# Side-chain changes in a minibinder against an FCB group aminopeptidase

The binder covered a patch where a short, exposed loop and neighbouring helices placed hydrophobic side chains among charged ones. The target was an aminopeptidase from the FCB group, possibly a single domain of it, and the binder was a helical protein of 83 residues. All complexes were modelled, and every binding outcome is a prediction rather than a measurement.

Target sequence: MALALAVRDYGSDSEILRKQLVRIKNEDRKKRMEFLIPALSADVKIRDAFFTSLKEEKNRSKEAWVVAALAYLHHPLRAESSGKYLPESLNLLAEIQQTGDIFFPYSWLQATFGAYQSPTAARTVRAFITKNPTYNPKLRAKILQASDDLFRAEKLVQQQAVLGKKS

Starting binder: SFHVFDVKNLNEEEVERIISELRRMIKEYMRGGLTERDKREILRELERLIRALRELRRRHGNSLIYRAFEELAERFYRHLRDW

Predicted complex (target, then binder):
């Protein structure tokens, strides 16, 4: 850390530099925490307002913070209440690809779907693909890649239901 | 240490500028604003950059910054190749 270098130089310059570096890091962490707090909220109305705010490009400028916030929104303890964001996240993907960094569509999808194993999430993705047959094939491929675990879980549930009916 | 040789115009700042330009070009291709010929040209530029970064790493004792640039350039290559 830059602070380790500053600690070696005793004196007011060294002390001032160390305090300034810690303060700058603390301020960035403070701003990040302030961004994340609505995504962590127990109040679904606050989480809804936060997710809605991401529809505006200006609120996505700190893409690493957006990715972290989505991971909190879709935390396993929140997965049932956050399922409503899945169709909206897919609807935003084309704009995410147009306006964001070249890797942001991937990060957006991973943060949105990476924690889900539910058949309901799998049906949401399948419904989106079916409803949008002319969708950008490159983005569709990314959606399918991010949803691979969901489709495997869906298939296993269907296979168990078929076997139960035949026994 | 960095030595000015065949790569004297290829220091950390210049590599960063090249990477920023390549990122912009890849983004434009993803938006549909460039051709498949442009994609192939960008991939060739990435290959040249990766080779140059490997040389810079050898000359600078396997520098962490040039290693990070090489890893990023390789990630750009795979992403664009598969897009």
């Amino acid at each position: 850390m830059a602070l380790a270098l500053a600690v070696r130089d005793y004196g007011s310059d060294s002390e001032i530099l160390r305090k300034q570096l810690v303060r700058i890091k603390n301020e960035d962490r403070k701003k990040r925490m302030e961004f994340l707090i609505p995504a962590l909220s127990a109040d679904v109305k606050i989480r809804d307002a936060f997710f809605t705010s991401l529809k505006e490009e200006k609120n996505r400028s700190k893409e690493a913070w957006v990715v972290a916030a989505l991971a909190y929104l879709h935390h396993p303890l929140r997965a049932e209440s956050s399922g409503k964001y899945l169709p909206e996240s897919l609807n935003l993907l084309a704009e995410i690809q147009q306006t964001g960094d070249i890797f942001f569509p991937y990060s957006w999808l991973q943060a949105t779907f990476g924690a889900y194993q539910s058949p309901t999430a799998a049906r949401t993705v399948r419904a989106f693909i079916t409803k949008n047959p002319t969708y950008n094939p490159k983005l569709r491929a990314k959606i399918l890649q991010a949803s691979d675990d969901l489709f495997r879980a869906e298939k296993l549930v269907q296979q168990q239901a078929v076997l139960g009916k035949k026994s | 240490s960095f030595h000015v040789f065949d790569v004297k115009n290829l220091n950390e700042e210049e590599v960063e500028r090249i990477i920023s330009e390549l990122r912009r070009m890849i983004k434009e291709y993803m938006r549909g604003g460039l051709t498949e010929r442009d994609k192939r040209e960008i991939l060739r530029e990435l290959e040249r950059l990766i080779r140059a970064l490997r040389e810079l790493r050898r000359r600078h004792g396997n520098s962490l910054i040039y290693r990070a640039f090489e890893e990023l350039a390789e990630r750009f290559y795979r992403h664009l190749r598969d897009w």

Binder helix 1 lay along target Q97 to I102, helix 3 covered target I102 and F103, and the binder's terminal W83 reached target K138, L139 and K142. Each design was compared with the parent sequence, the best one found up to that point.

## R23K/I26L

R23K/I26L ranked far below the starting sequence. In helix 1, R23 had formed a salt bridge with target D101, and I26 had rested against target I102. Charge and hydrophobicity were conserved, yet the binder could not be placed reliably, suggesting that side-chain shape mattered at one or both positions.

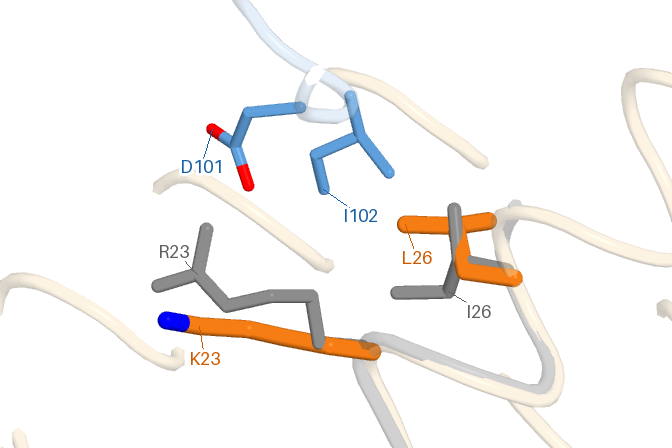
R23K/I26L overlaid on the parent pose near target D101 and I102, with old side chains gray, new ones orange and target residues blue. Only one of the repeated predictions is pictured each time, with dashes for its possible hydrogen bonds; the discussion ignores those that don't recur across predictions.

## R23H/W83Y

Predicted affinity was much lower with R23H/W83Y, and no dependable pose emerged. Histidine, short and mostly neutral, was a doubtful partner for target D101. Tyrosine offered a smaller ring than W83, which had lain against target Q97, K138, L139 and K142.

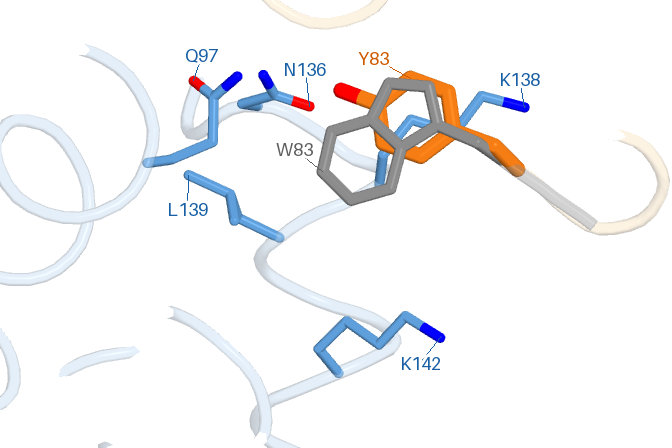
W83Y overlaid on the parent pose among target Q97, K138, L139 and K142.

## R31N/L64E

R31N/L64E scored above the parent sequence and replaced it. R31, in helix 1, had contacted target Q98 and hydrogen-bonded to its backbone. In a shifted pose, N31 bonded to target Q97, and binder K27 gained a bond to the Q97 backbone. The shorter amide may have suited this polar edge, although a role for E64 was not excluded: it grazed target D13 from helix 3, where leucine had made no lasting contact.

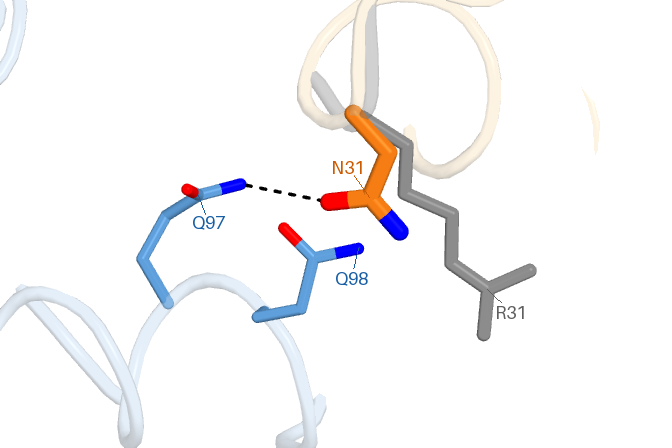
R31N beside target Q97 and Q98, with the old binder overlaid on the new pose.

## L53V/H79E

L53V/H79E ranked higher and became the parent sequence. In helix 3, E79 gave up the histidine's hydrogen bond to the target I102 backbone, kept its contact with I102 and F103, and formed a salt bridge with target K142. The pose shifted, bringing binder L72 onto F103, while binder M30 lost its backbone bond to target Q97. The new charge pair was the likelier cause, since position 53 in helix 2 stayed off the interface.

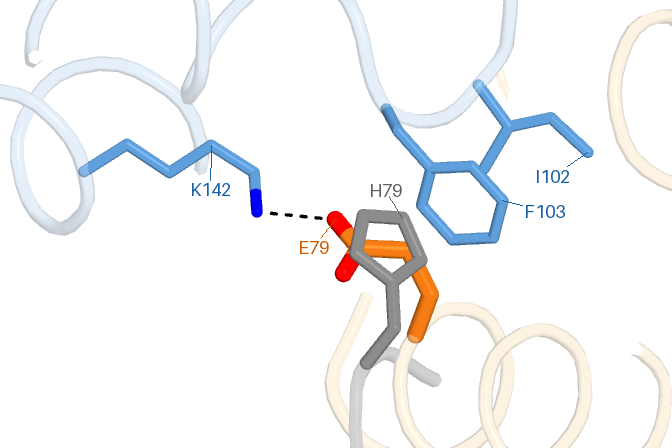
H79E beside target I102, F103 and K142.

## F76Y/E79Q

F76Y/E79Q was predicted to diminish binding sharply. Both helix 3 positions still met target I102 and F103 in a shifted pose, but neutral glutamine lacked the salt bridge to K142. The tyrosine hydroxyl may also have been unwelcome against hydrophobic side chains.

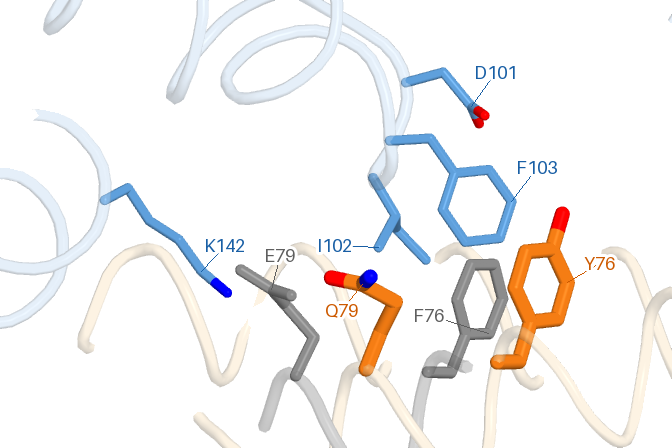
F76Y/E79Q near target D101, I102, F103 and K142.

## E12N/E79D

E12N/E79D scored far below the parent sequence, leaving the binder's position uncertain. E12, in helix 1, had only brushed target R8. Aspartate kept the charge at position 79 but, being one carbon shorter, may have been unable to reach target K142.

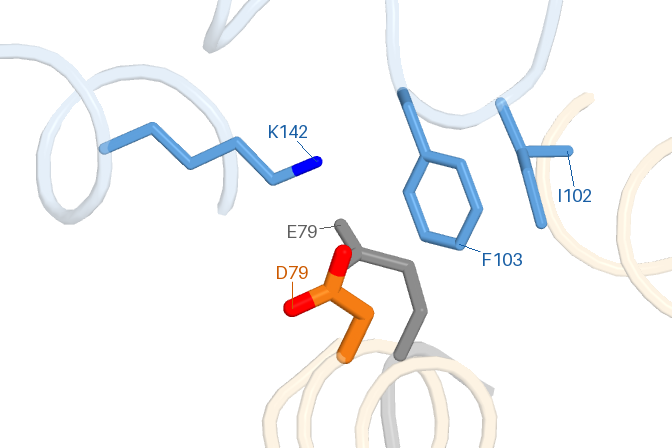
E79D near target I102, F103 and K142.

## D38E/F76M

Predicted affinity was higher with D38E/F76M, which was carried forward. F76 had contacted both target I102 and F103, whereas M76 met only F103. Binder R23 also settled against F103, and binder E79 left I102. Flexible methionine may have eased the fit around the target's ring, though the contacts did not clearly explain the gain. Neither residue at position 38, in helix 2, engaged the target.

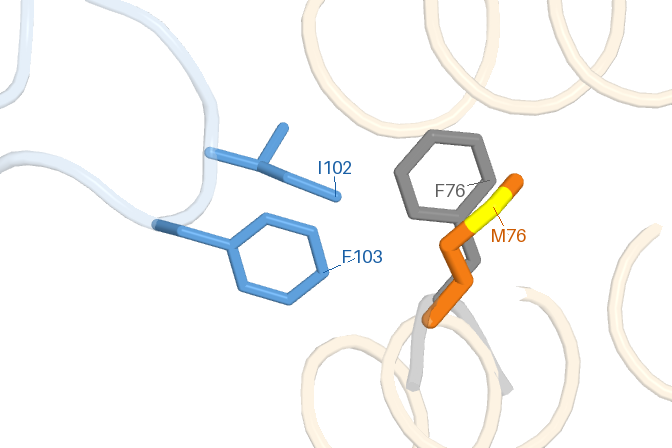
F76M against target I102 and F103.

## M76Y/E79V

M76Y/E79V ranked much lower. Both new side chains touched target I102 and F103, but valine could not pair with K142. Binder R23 also left F103, and binder N31 lost a hydrogen bond that, in the parent sequence, went to the target Q98 backbone. Added hydrophobic contact apparently did not compensate.

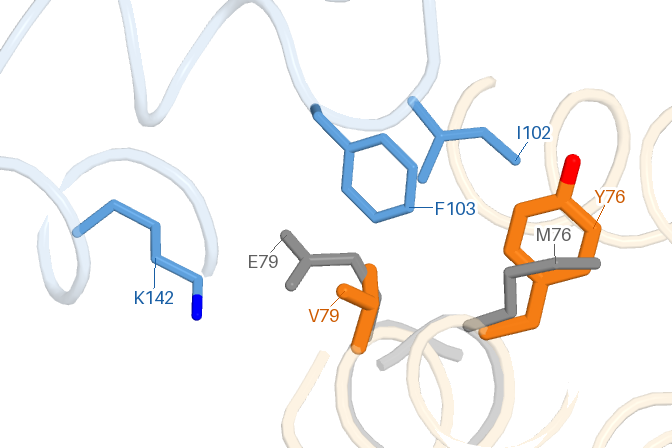
M76Y/E79V near target I102, F103 and K142.

## R23Y/I26F

With R23Y/I26F, predicted affinity fell steeply and the complex could not be modelled with confidence. Tyrosine removed the positive charge facing target D101, and phenylalanine may have been too bulky for the space beside I102.

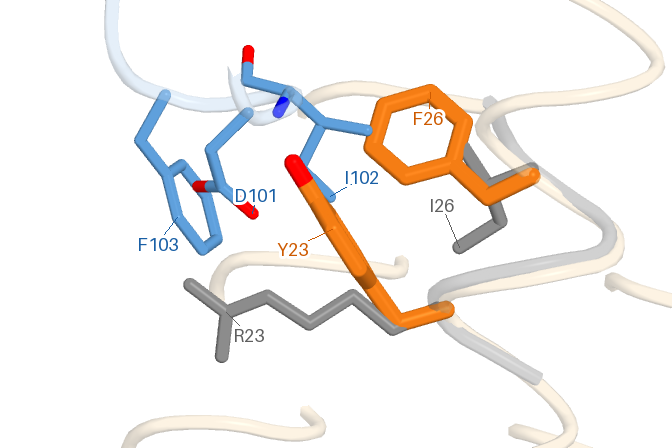
R23Y/I26F overlaid on the parent pose near target D101, I102 and F103.

## N31Q/E79Y

N31Q/E79Y scored far lower. Q31 kept the hydrogen bond to the target Q98 backbone but not the packing there, and binder K27 lost its bond to target Q97. Y79 lay against target I102, F103 and K142 and bonded to the I102 backbone, which seemed a poor exchange for the salt bridge.

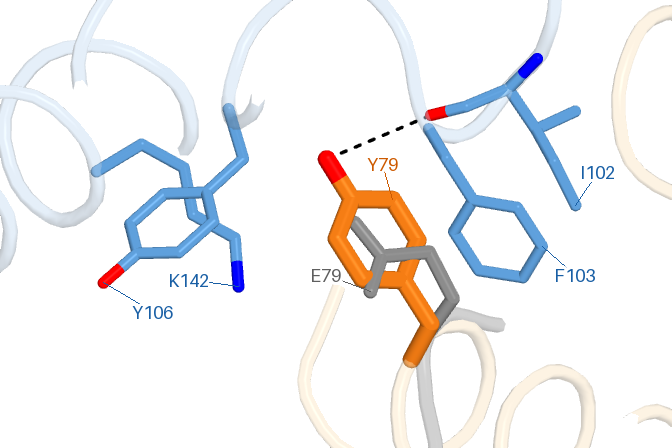
E79Y among target I102, F103, Y106 and K142.

## R23Y/I26P

R23Y/I26P ranked far beneath the parent sequence and gave no trustworthy pose. The charged partner of target D101 was again absent. Proline, which lacks a backbone NH, may also have distorted helix 1 where it met target I102.

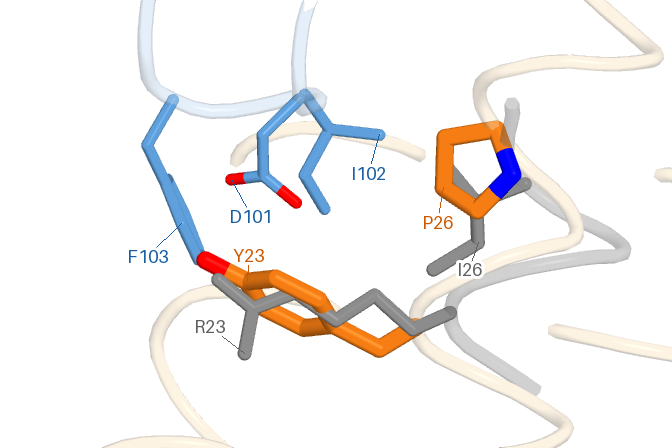
R23Y/I26P overlaid on the parent pose near target D101, I102 and F103.

## M30N/L72S

Predicted binding was greatly diminished by M30N/L72S, and the binder had no well-defined placement. M30 in helix 1 had covered target I102, and L72 in helix 3 had covered F103. Smaller polar residues probably shielded both poorly.

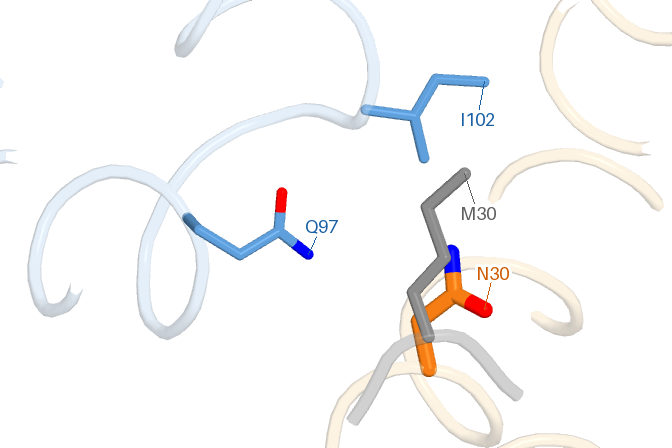
M30N overlaid on the parent pose near target Q97 and I102.

## M76L/E79D

M76L/E79D scored far below the parent sequence, with an unreliable pose. Branched leucine might have fitted target F103 less well than methionine. However, the shorter acid facing K142 had also featured in an earlier large loss, so leucine could not be judged separately.

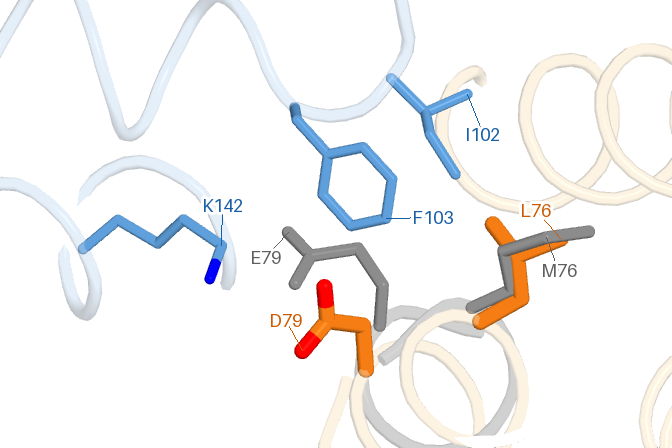
M76L/E79D near target I102, F103 and K142.

## L72E/D82E

Predicted affinity was far lower for L72E/D82E, and the binding mode was unresolved. D82, in helix 3, had made only marginal contact with target K138. The more plausible cause was E72, which put a charge where leucine had met the nonpolar ring of target F103.

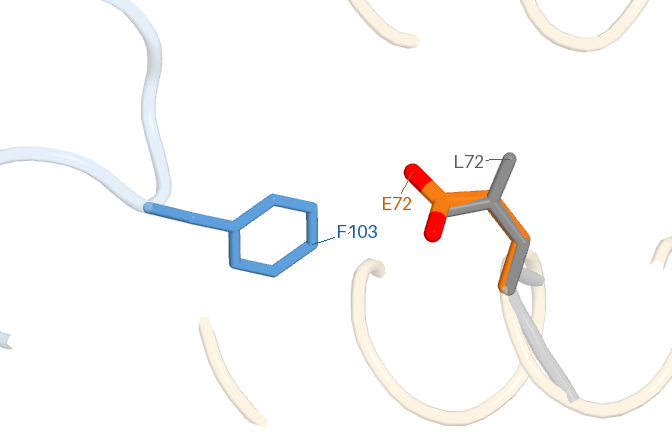
L72E overlaid on the parent pose beside target F103.

## N31L/L72V

N31L/L72V ranked lower, though the loss was not severe. L31 still touched target Q98, but its side chain could not hydrogen-bond to the backbone. V72 stayed on F103, and binder M30 regained its backbone bond to target Q97. Keeping position 72 hydrophobic may have limited the cost.

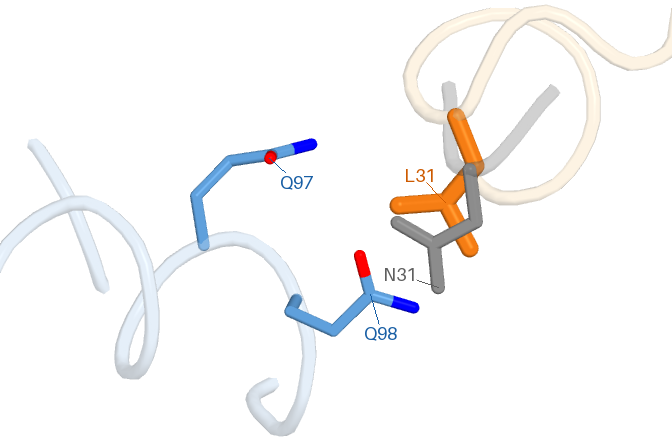
N31L beside target Q97 and Q98.

## K27S/R75Y

K27S/R75Y was predicted to weaken binding greatly, and no credible pose was found. From helix 1, K27 had reached across target I102 and bonded to the backbone of Q97 and G100, a span probably beyond serine. In helix 3, tyrosine replaced the flexible, charged R75 that had leaned on target F103.

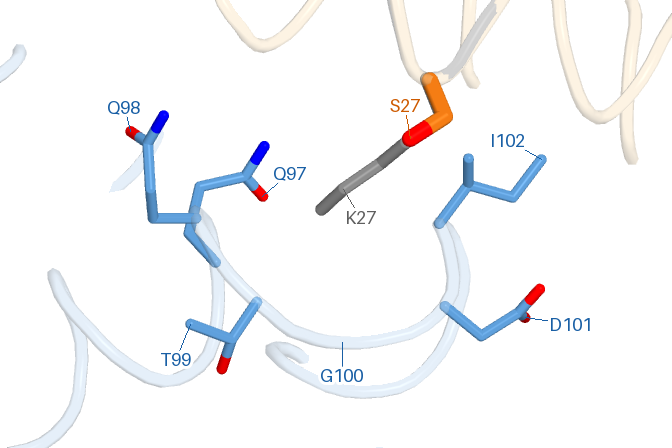
K27S overlaid on the parent pose beside target Q97 to I102.

## R23I/E79F

R23I/E79F scored much lower. I23 hardly reached target I102, F79 lay on I102 and F103, and the salt bridges to D101 and K142 were both gone. Binder K27 lost its bond to target Q97, and binder N31 left Q98. New contacts from binder Y29 to target K138 and from binder M30 to Q97 evidently did not make up the difference.

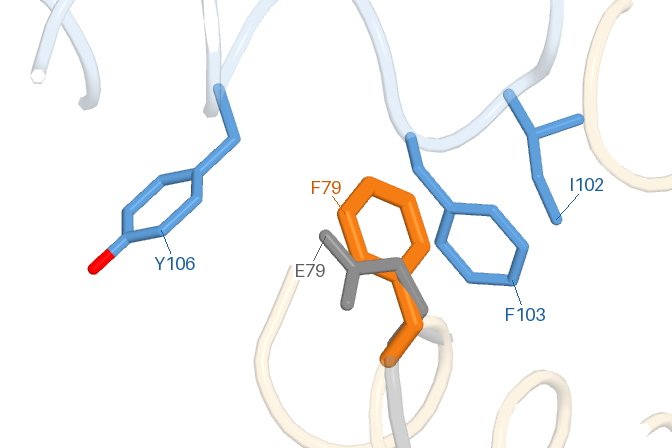
E79F near target I102, F103 and Y106, with the old binder overlaid on the new pose.

## R23S/D82A

R23S/D82A ranked far lower. S23 only skimmed target D101 and I102, without the salt bridge or the contact with F103. A82 gained a backbone hydrogen bond to target K138, but binder K27 lost its bond to Q97 and binder E79 moved off F103. Shortening R23 was the likelier cause.

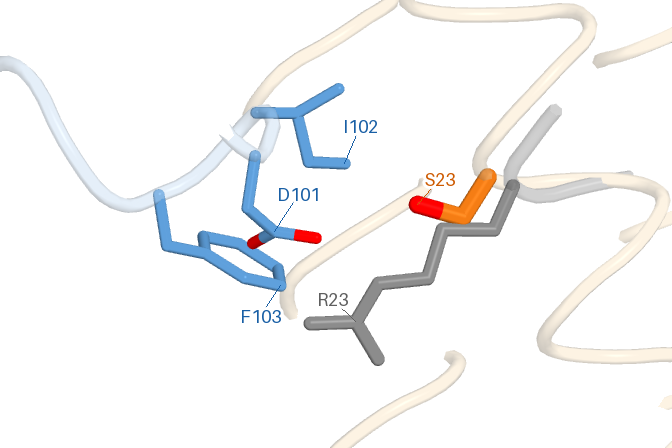
R23S near target D101, I102 and F103.

## The resulting binder

The best design carried R31N/D38E/L53V/L64E/F76M/H79E. It ranked far above the starting sequence, and its interface was predicted with confidence.

Final binder: SFHVFDVKNLNEEEVERIISELRRMIKEYMNGGLTEREKREILRELERLIRAVRELRRRHGNSEIYRAFEELAERMYRELRDW

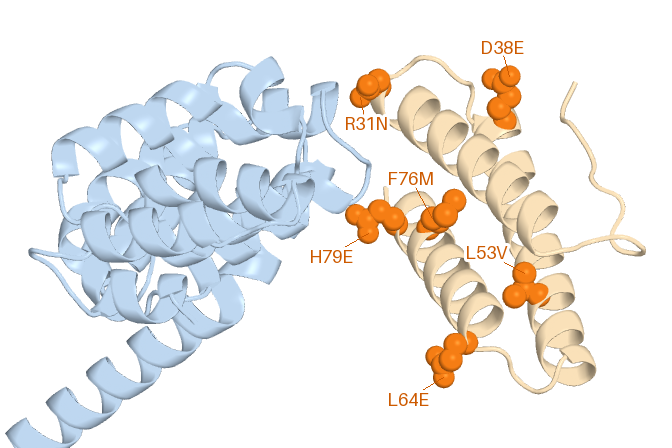
The final complex, with the target pale blue, the binder pale orange and side chains that differ from the start as orange spheres.

## What the target favored

The predictions favored hydrophobic cover over target I102 and F103, flanked by long charged side chains. Binder I26 and M30 covered I102, while L72, M76 and the stem of R75 covered F103. Binder R23 paired with target D101 and E79 with target K142, and every design that replaced either ranked far lower, even when the charge was kept. At the edges, binder K27 and the short amide of N31 bonded to the target backbone between Q97 and G100, and the large ring of W83 lay against Q97, K138, L139 and K142.

The models argued against shortening or neutralizing the salt-bridge partners, placing polar residues at positions 30 and 72, or putting proline in helix 1. They also disfavored trading a charge pair for extra hydrophobic contact. Because changes always came in pairs, these preferences for individual positions remained inferences.